The starting design was a 90-residue minibinder with four helices and a short strand, set against a DUF192 domain-containing protein from Rhodospirillales.

Target: MTIRLSRRRLLSAAAALAVGGAAARARAQDITKAQPVLPREKLVIVTHDGKRHDFMVEMADTPAQQEVGLMWRTSVPADGGMLFDWGMARRSQMWMRNTLVPLDMVFIAQDGTIAAIAEDTVPRSLAIIDSGKPVRATLELQGGITRKLDIRVGDKVECKLFGNLG

Starting design: SEKDLIIAEVRKRFDAFEAAMKREFPEDDVEAFRAWRRLAERLLERRAAESGDDDIVLTEEDIRELRRFYVDEFPHATPELFASMMAVFQ

A model of the two together, with the target as the first chain:
Amino acid sequence: MTIRLSRRRLLSAAAALAVGGAAARARAQDITKAQPVLPREKLVIVTHDGKRHDFMVEMADTPAQQEVGLMWRTSVPADGGMLFDWGMARRSQMWMRNTLVPLDMVFIAQDGTIAAIAEDTVPRSLAIIDSGKPVRATLELQGGITRKLDIRVGDKVECKLFGNLG
Amino acid sequence: SEKDLIIAEVRKRFDAFEAAMKREFPEDDVEAFRAWRRLAERLLERRAAESGDDDIVLTEEDIRELRRFYVDEFPHATPELFASMMAVFQ
């Protein structure tokens, strides 16, 4: 992928000074090993055909927990995963740094609707995976599970975070 | 030249980004940004010199080099800050 710089495009685009969005500097986190299992919460994905898929996901609520994420984990259970709570709707940028297994990244809008899915992410890749639009949370699942369960953009996520757990 | 004006505009954006970082980040992070910025400006000048086009095009390899430098040199590399830095070109 390339970046083309033109005078016209640069003058017409708002400069992104999102330093404030990344300004909270976490304490130095040990990124050489997996973090302990984080507290789990129930999460349900309701697909377009009305099927309900139950998960128990680890909650990554702090910047330190979010920095490590699923780094160094040797597996992710088919009914497990990690929910990254951004605290407010914002563009989500993710990577696979120090991540040994493929993941499905599910980007979830403020209303609990799946806004985007990145399937079968490449282990150890430093490429930025961007949600493309503001999202409240990112859910990382076992790689391939969204295809196996036919989970699509537009499907609904029900959990405590969205206040919609039935 | 048009390319000189493009580079000048990018430098203004880097100045603003650096000023914002000075307000919010420790000096080590600001120094890492300055070094990354020098690499970015060097790549822009290289690509400007190679083309008869009025635009400057950063190649896939240039972008990989910028990303590798960021991951290797920043004290707490995050995908969010890198994306913000790359937005300067857009």

The binder's first helix lay along the target's N-terminal stretch, and its strand paired with the backbone of target Ile3 and Leu5. Its third and fourth helices met a second patch, around target Trp95, Leu126 and Ile128. Salt bridges joined binder Asp53 and Asp55 to target Arg4, and binder Glu80 to target Arg90.

All structures and effects described here came from computation, and none was measured. Each step mutated the parent sequence, meaning the best design up to that point. Residues belong to the binder unless marked as the target's.

## Step 1: Position 77

Isoleucine in place of Ala77, in the loop before the fourth helix, weakened predicted binding. Both side chains rested against target Trp95. The variant added a backbone hydrogen bond from Pro75 to target Arg97 and packing between His76 and target Glu67, so the contacts did not explain the decline. The parent sequence was retained.

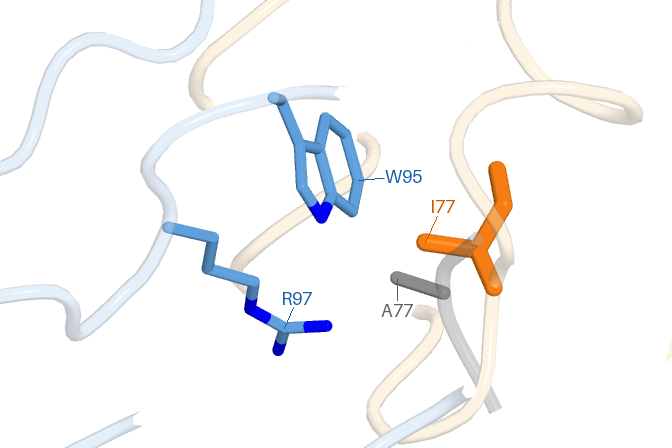
Isoleucine (orange) in place of Ala77 (gray), with target Trp95 and Arg97 (blue). Only one of the repeated predictions is pictured each time, with dashes for its possible hydrogen bonds; the text goes by what most predictions agree on, which may be fewer bonds.

## Step 2: Positions 44, 67 and 71

With arginine in place of Leu44, lysine in place of Arg67 and leucine in place of Val71, predicted affinity was far lower. No reliable complex emerged. Leu44, in the second helix, had covered target Leu5; in the third, Arg67 and Val71 had met target Leu126, and Val71 also target Trp95. A charge beside target Leu5 may have been costly, but the mutations could not be separated. All were discarded.

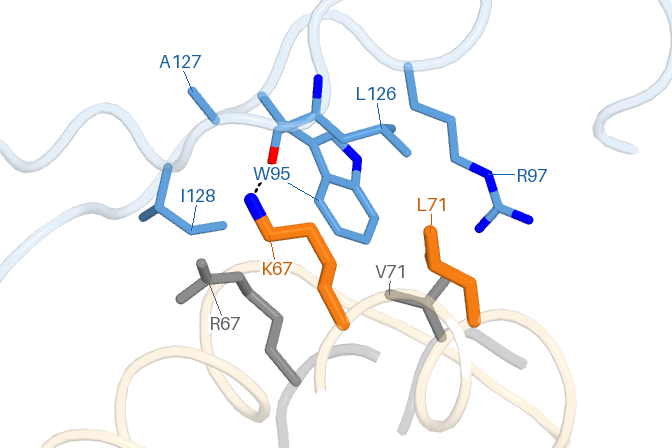
Leucine at 71 and lysine at 67, with target Trp95, Arg97 and Leu126.

## Step 3: Position 59

Valine in place of Thr59, just past the strand, left predicted binding essentially unchanged and was not adopted. Either residue only grazed target Met1 and Thr2, so exchanging a hydroxyl for a methyl group probably had little to disturb.

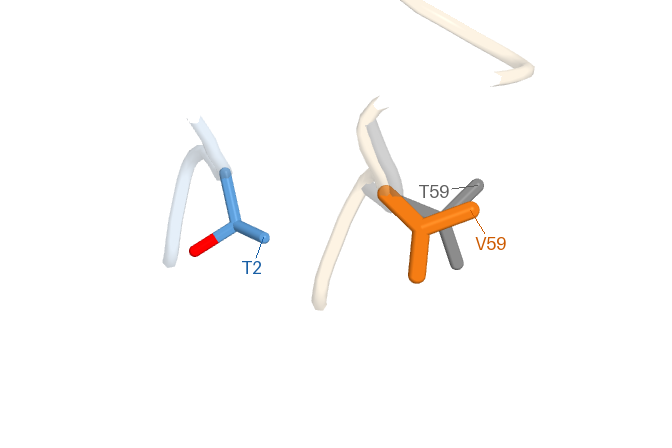
Valine in place of Thr59, with target Thr2.

## Step 4: Positions 68, 82 and 89

Glutamate in place of Arg68, alanine in place of Phe82 and leucine in place of Phe89 gave stronger predicted binding and a new parent sequence. Glu68, in the third helix, brushed target Leu126, where arginine had made no lasting contact. In the fourth helix, Ala82 largely gave up phenylalanine's packing on target Ile128, which Ala83 took up, while Leu89 kept target Leu5 but lost target Ile3. Smaller side chains may have let this helix settle better, though no single mutation could be credited.

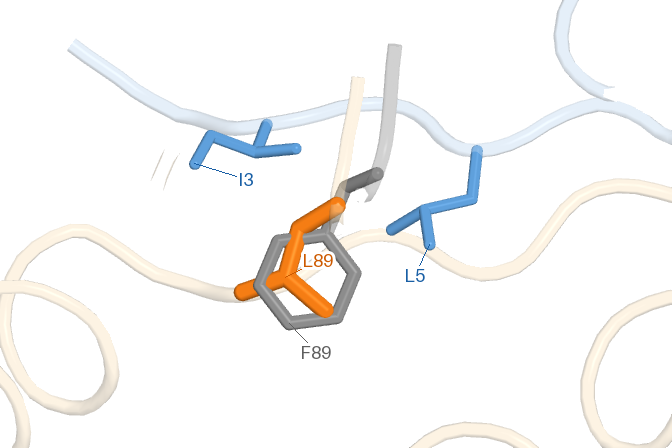
Leucine in place of Phe89, with target Ile3 and Leu5.

## Step 5: Positions 77, 78 and 83

Proline in place of Ala77, aspartate in place of Thr78 and glutamine in place of Ala83 sharply lowered predicted affinity. The variant could not be placed with confidence and was dropped. The two loop residues had lightly touched target Trp95, and Ala83 had fitted against target Gln93 and Ile128. A stiffened loop or crowding at 83 could have been responsible.

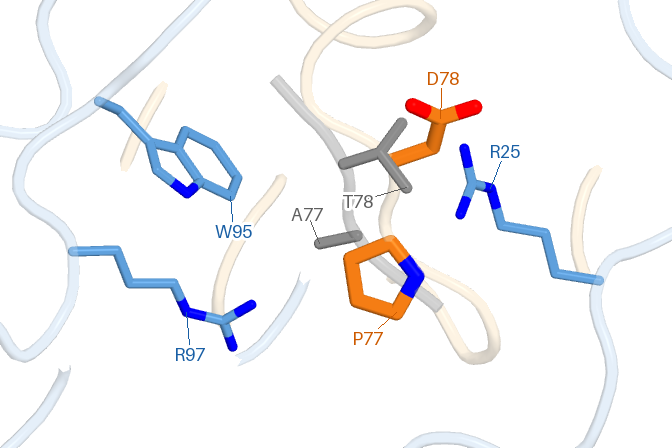
Proline at 77 and aspartate at 78, overlaid on the parent's pose, with target Trp95 and Arg97.

## Step 6: Positions 9, 13 and 84

Predicted affinity stayed about level with arginine in place of Glu9, glutamate in place of Arg13 and methionine in place of Ser84. In the first helix, Glu13 formed a salt bridge with target Arg9 but lost arginine's hydrogen bond to the backbone of target Leu10. Binder Arg9 bonded to the backbone of target Ser6, yet brought a like charge near target Arg9. Met84 added packing on target Ala16 and Leu17. Gains and losses apparently cancelled, and the parent sequence stood.

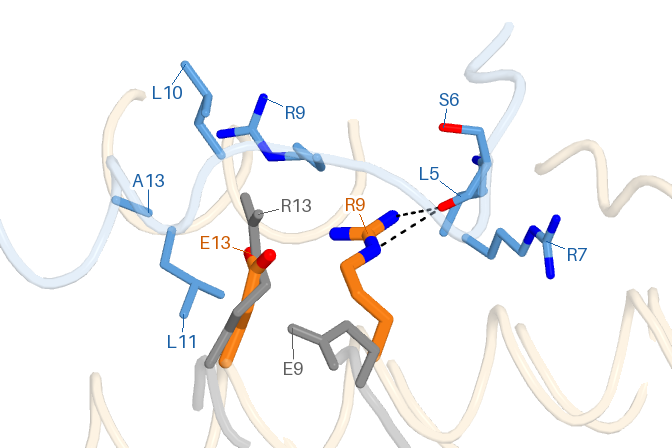
Arginine at 9 and glutamate at 13, with target Ser6, Arg7, Arg9 and Leu10.

## Step 7: Positions 29, 64 and 74

Glutamate in place of Asp29, glutamate in place of Arg64 and tryptophan in place of Phe74 raised predicted affinity, and all were carried forward. None of the old residues had held a steady target contact. Glu29, in the second helix, now just reached target Arg25, and Glu64, in the third, skimmed target Leu126; the loop residue Trp74 had no stable partner. Added negative charge may have suited this arginine-rich target, but such faint contacts left the cause uncertain.

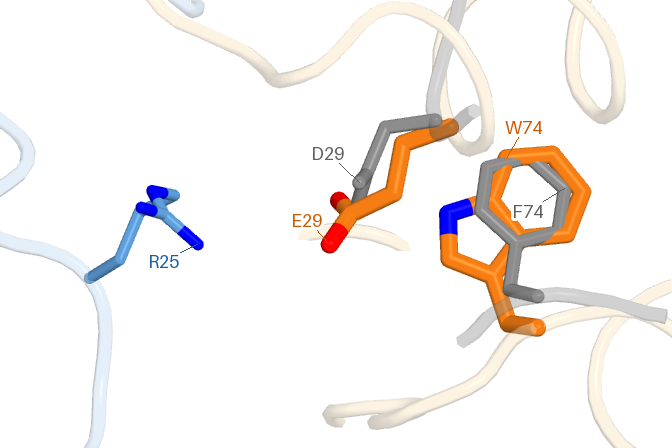
Glutamate at 29 and tryptophan at 74, with target Arg25.

## Step 8: Position 79

Arginine in place of Pro79, at the start of the fourth helix, made predicted binding much weaker and was rejected. No dependable pose remained. Proline had nestled against target Gln93, Met94 and Trp95, where its compact nonpolar ring presumably fitted a space unsuited to a long, charged side chain.

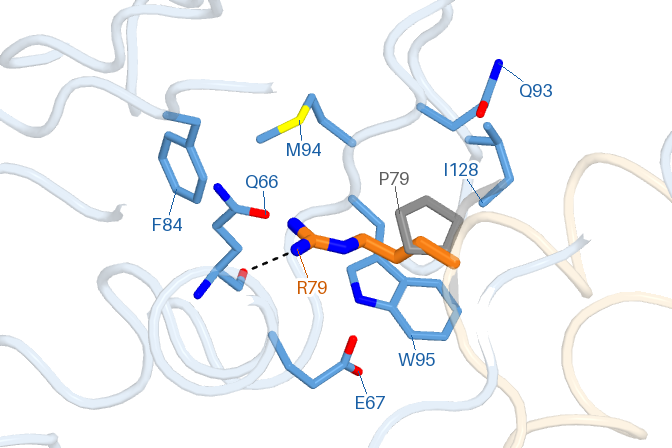
Arginine in place of Pro79, with target Gln93, Met94 and Trp95.

## Step 9: Position 67

With aspartate in place of Arg67, predicted affinity fell steeply. Aspartate still touched target Leu126 but no longer reached target Ala127, and Val71, a turn along the helix, lost its packing on target Trp95, Arg97 and Leu126. Arginine's long side chain may have helped seat the whole helix, and it was kept.

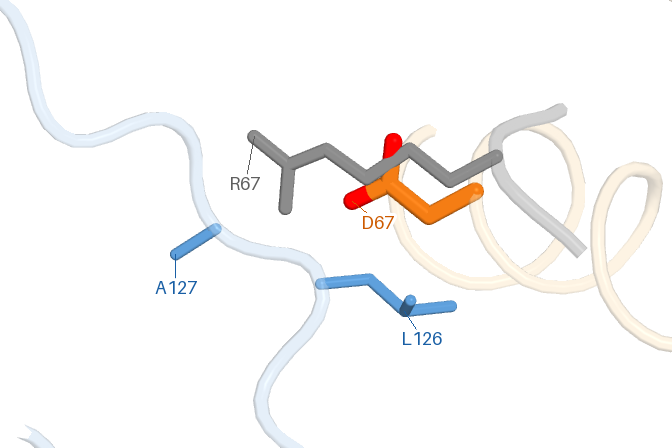
Aspartate in place of Arg67, with target Leu126 and Ala127.

## Step 10: Positions 24, 80 and 89

Leucine in place of Glu24, proline in place of Glu80 and asparagine in place of Leu89 produced far weaker predicted binding. The variant had no convincing pose and was set aside. Glu24 had scarcely met target Gly20, whereas Glu80 had paired with target Arg90 and Leu89 had packed against target Leu5. Losing that salt bridge or that hydrophobic contact seemed the likelier explanation.

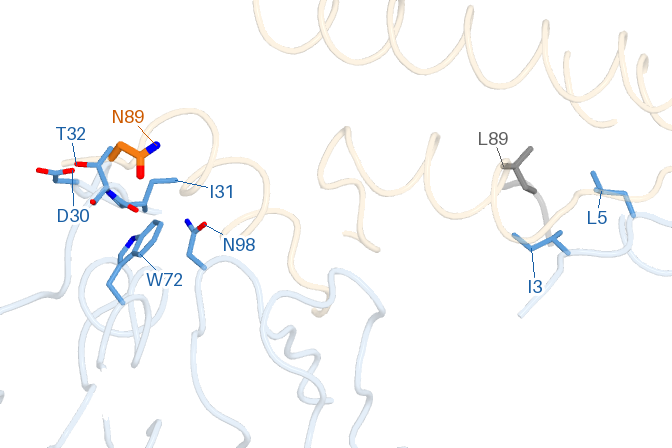
Asparagine in place of Leu89, overlaid on the parent's pose, with target Ile3 and Leu5.

## Step 11: Positions 44, 68 and 77

Predicted affinity was much lower with valine in place of Leu44, leucine in place of Glu68 and glutamate in place of Ala77. The binding arrangement became uncertain, and the parent sequence stayed. Valine may have been too short to reach target Leu5 as Leu44 had, or glutamate at 77 unwelcome near target Glu67 and Trp95. Glu68's packing on target Leu126 was also at stake.

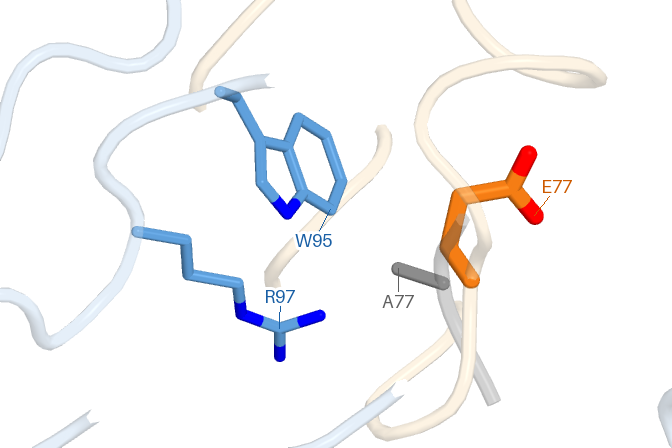
Glutamate in place of Ala77, with target Trp95 and Arg97.

## Step 12: Positions 38, 63 and 77

Alanine in place of Arg38, valine in place of Ile63 and isoleucine in place of Ala77 made little difference to predicted binding and were not retained. Position 38 had no steady target partner either way. The shorter Val63, in the third helix, kept target Ile3 but lost target Thr2, perhaps offsetting gains around Ile77, where Pro75 bonded to target Arg97 and His76 met target Glu67.

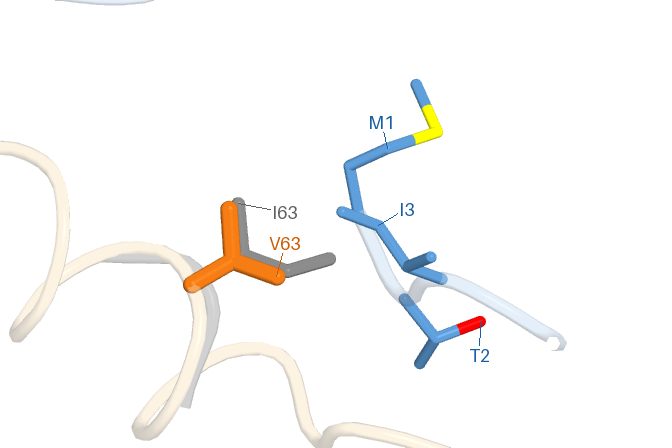
Valine in place of Ile63, with target Met1, Thr2 and Ile3.

## Step 13: Position 77

Isoleucine in place of Ala77, this time alone, strengthened predicted binding and entered the parent sequence. It only brushed target Trp95 and Arg97, but Pro75 gained its backbone hydrogen bond to target Arg97 and His76 met target Gln29, while Tyr70 lost target Trp95. That bond had also appeared in step 1, so it could not alone explain the gain. The mutation's value seemed to depend on the changes adopted since.

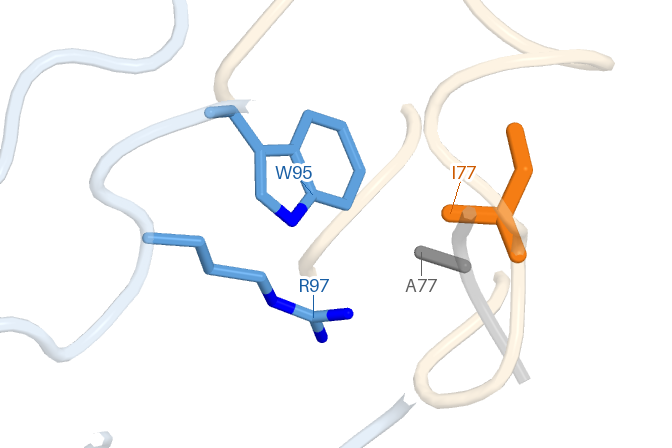
Isoleucine in place of Ala77, with target Trp95 and Arg97.

## Step 14: Position 71

Tyrosine in place of Val71 greatly weakened predicted binding and was discarded. Valine had packed among target Trp95, Arg97 and Leu126, with a backbone hydrogen bond to target Arg97. Tyrosine retained only target Leu126, suggesting that its ring was too bulky for the site.

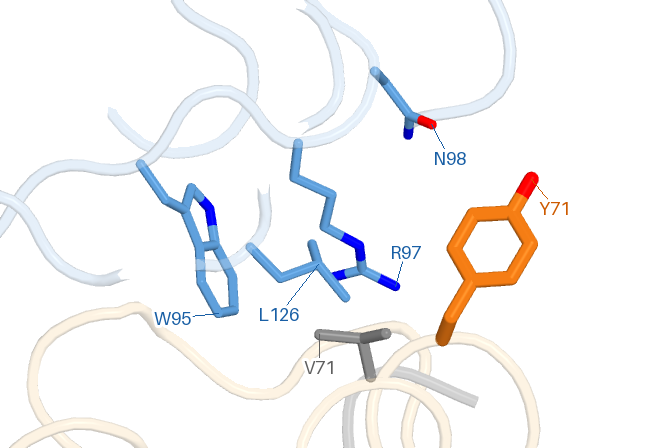
Tyrosine in place of Val71, with target Trp95, Arg97 and Leu126.

## Step 15: Positions 5, 63 and 67

A large drop in predicted affinity followed valine in place of Leu5, glutamine in place of Ile63 and glutamine in place of Arg67. Val5 still met target Arg7, and Gln63 added a hydrogen bond to the backbone of target Met1. Gln67, however, lost target Ala127, and the salt bridge between Glu29 and target Arg25 disappeared. Shortening residue 67 plausibly contributed, as in step 9, and none of the mutations was kept.

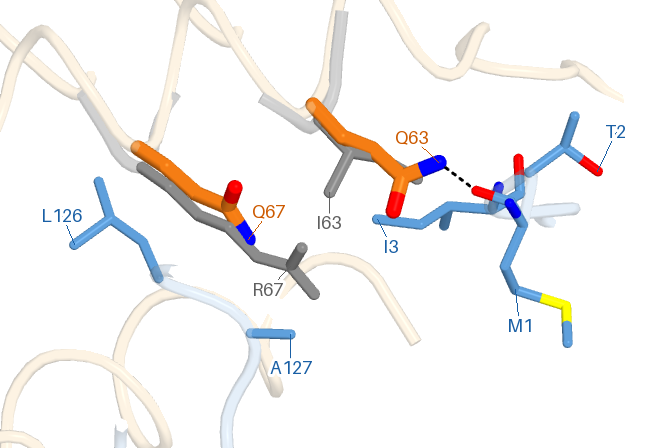
Glutamines at 63 and 67, with target Met1, Ile3, Leu126 and Ala127.

## Step 16: Positions 29, 67 and 68

Methionine in place of Glu29, lysine in place of Arg67 and arginine in place of Glu68 left predicted binding far weaker, and the parent sequence remained. Met29 could not keep the salt bridge to target Arg25, Lys67 lost target Ala127, and Arg68 held no steady contact. Val71 also parted from target Trp95 and Arg97. Positive charge at 67 was not enough to preserve the interface, though the blame could not be apportioned.

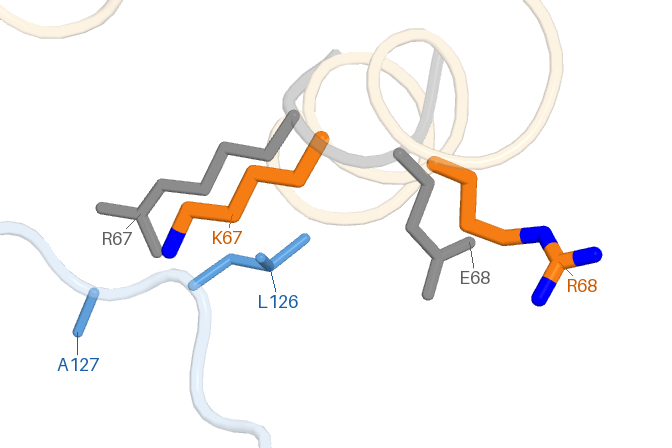
Lysine at 67 and arginine at 68, with target Leu126 and Ala127.

## The resulting design

The best design came from step 13 and carried Glu29, Glu64, Glu68, Trp74, Ile77, Ala82 and Leu89. Its interface was modelled with confidence, and its predicted binding was far stronger than at the start.

Final design: SEKDLIIAEVRKRFDAFEAAMKREFPEDEVEAFRAWRRLAERLLERRAAESGDDDIVLTEEDIEELREFYVDEWPHITPELAASMMAVLQ

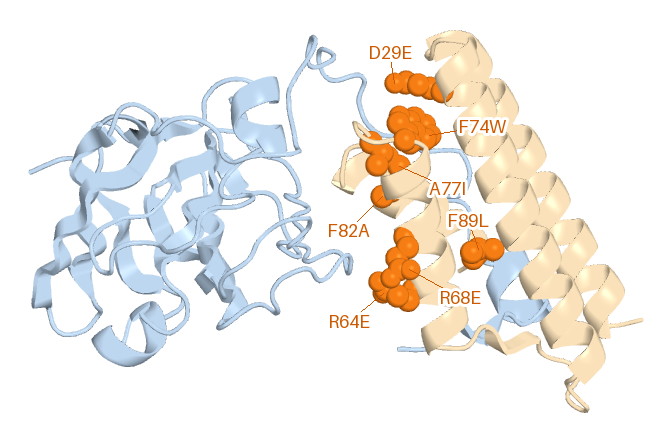
The final complex, with the target pale blue, the binder pale orange and the mutated side chains as orange spheres.

The predictions favored a binder that held two regions of the target. At the target's N-terminus, backbone pairing through Ile56 and Leu58 was accompanied by nonpolar Ile6, Leu44 and Ile63. Acidic residues at 2, 29, 55 and 80 faced target Arg7, Arg25, Arg4 and Arg90, although none was tested alone.

The clearest preferences lay around target Trp95 and Leu126: long arginine at 67, compact valine at 71 and proline at 79. Isoleucine at 77 was favored only in the later background, and alanine at 82 and leucine at 89 only as part of a group. The predictions argued against aspartate at 67, tyrosine at 71 and arginine at 79. Less directly, they discouraged lysine or glutamine at 67, replacing Leu44, and putting proline or acidic residues at 77 and 78.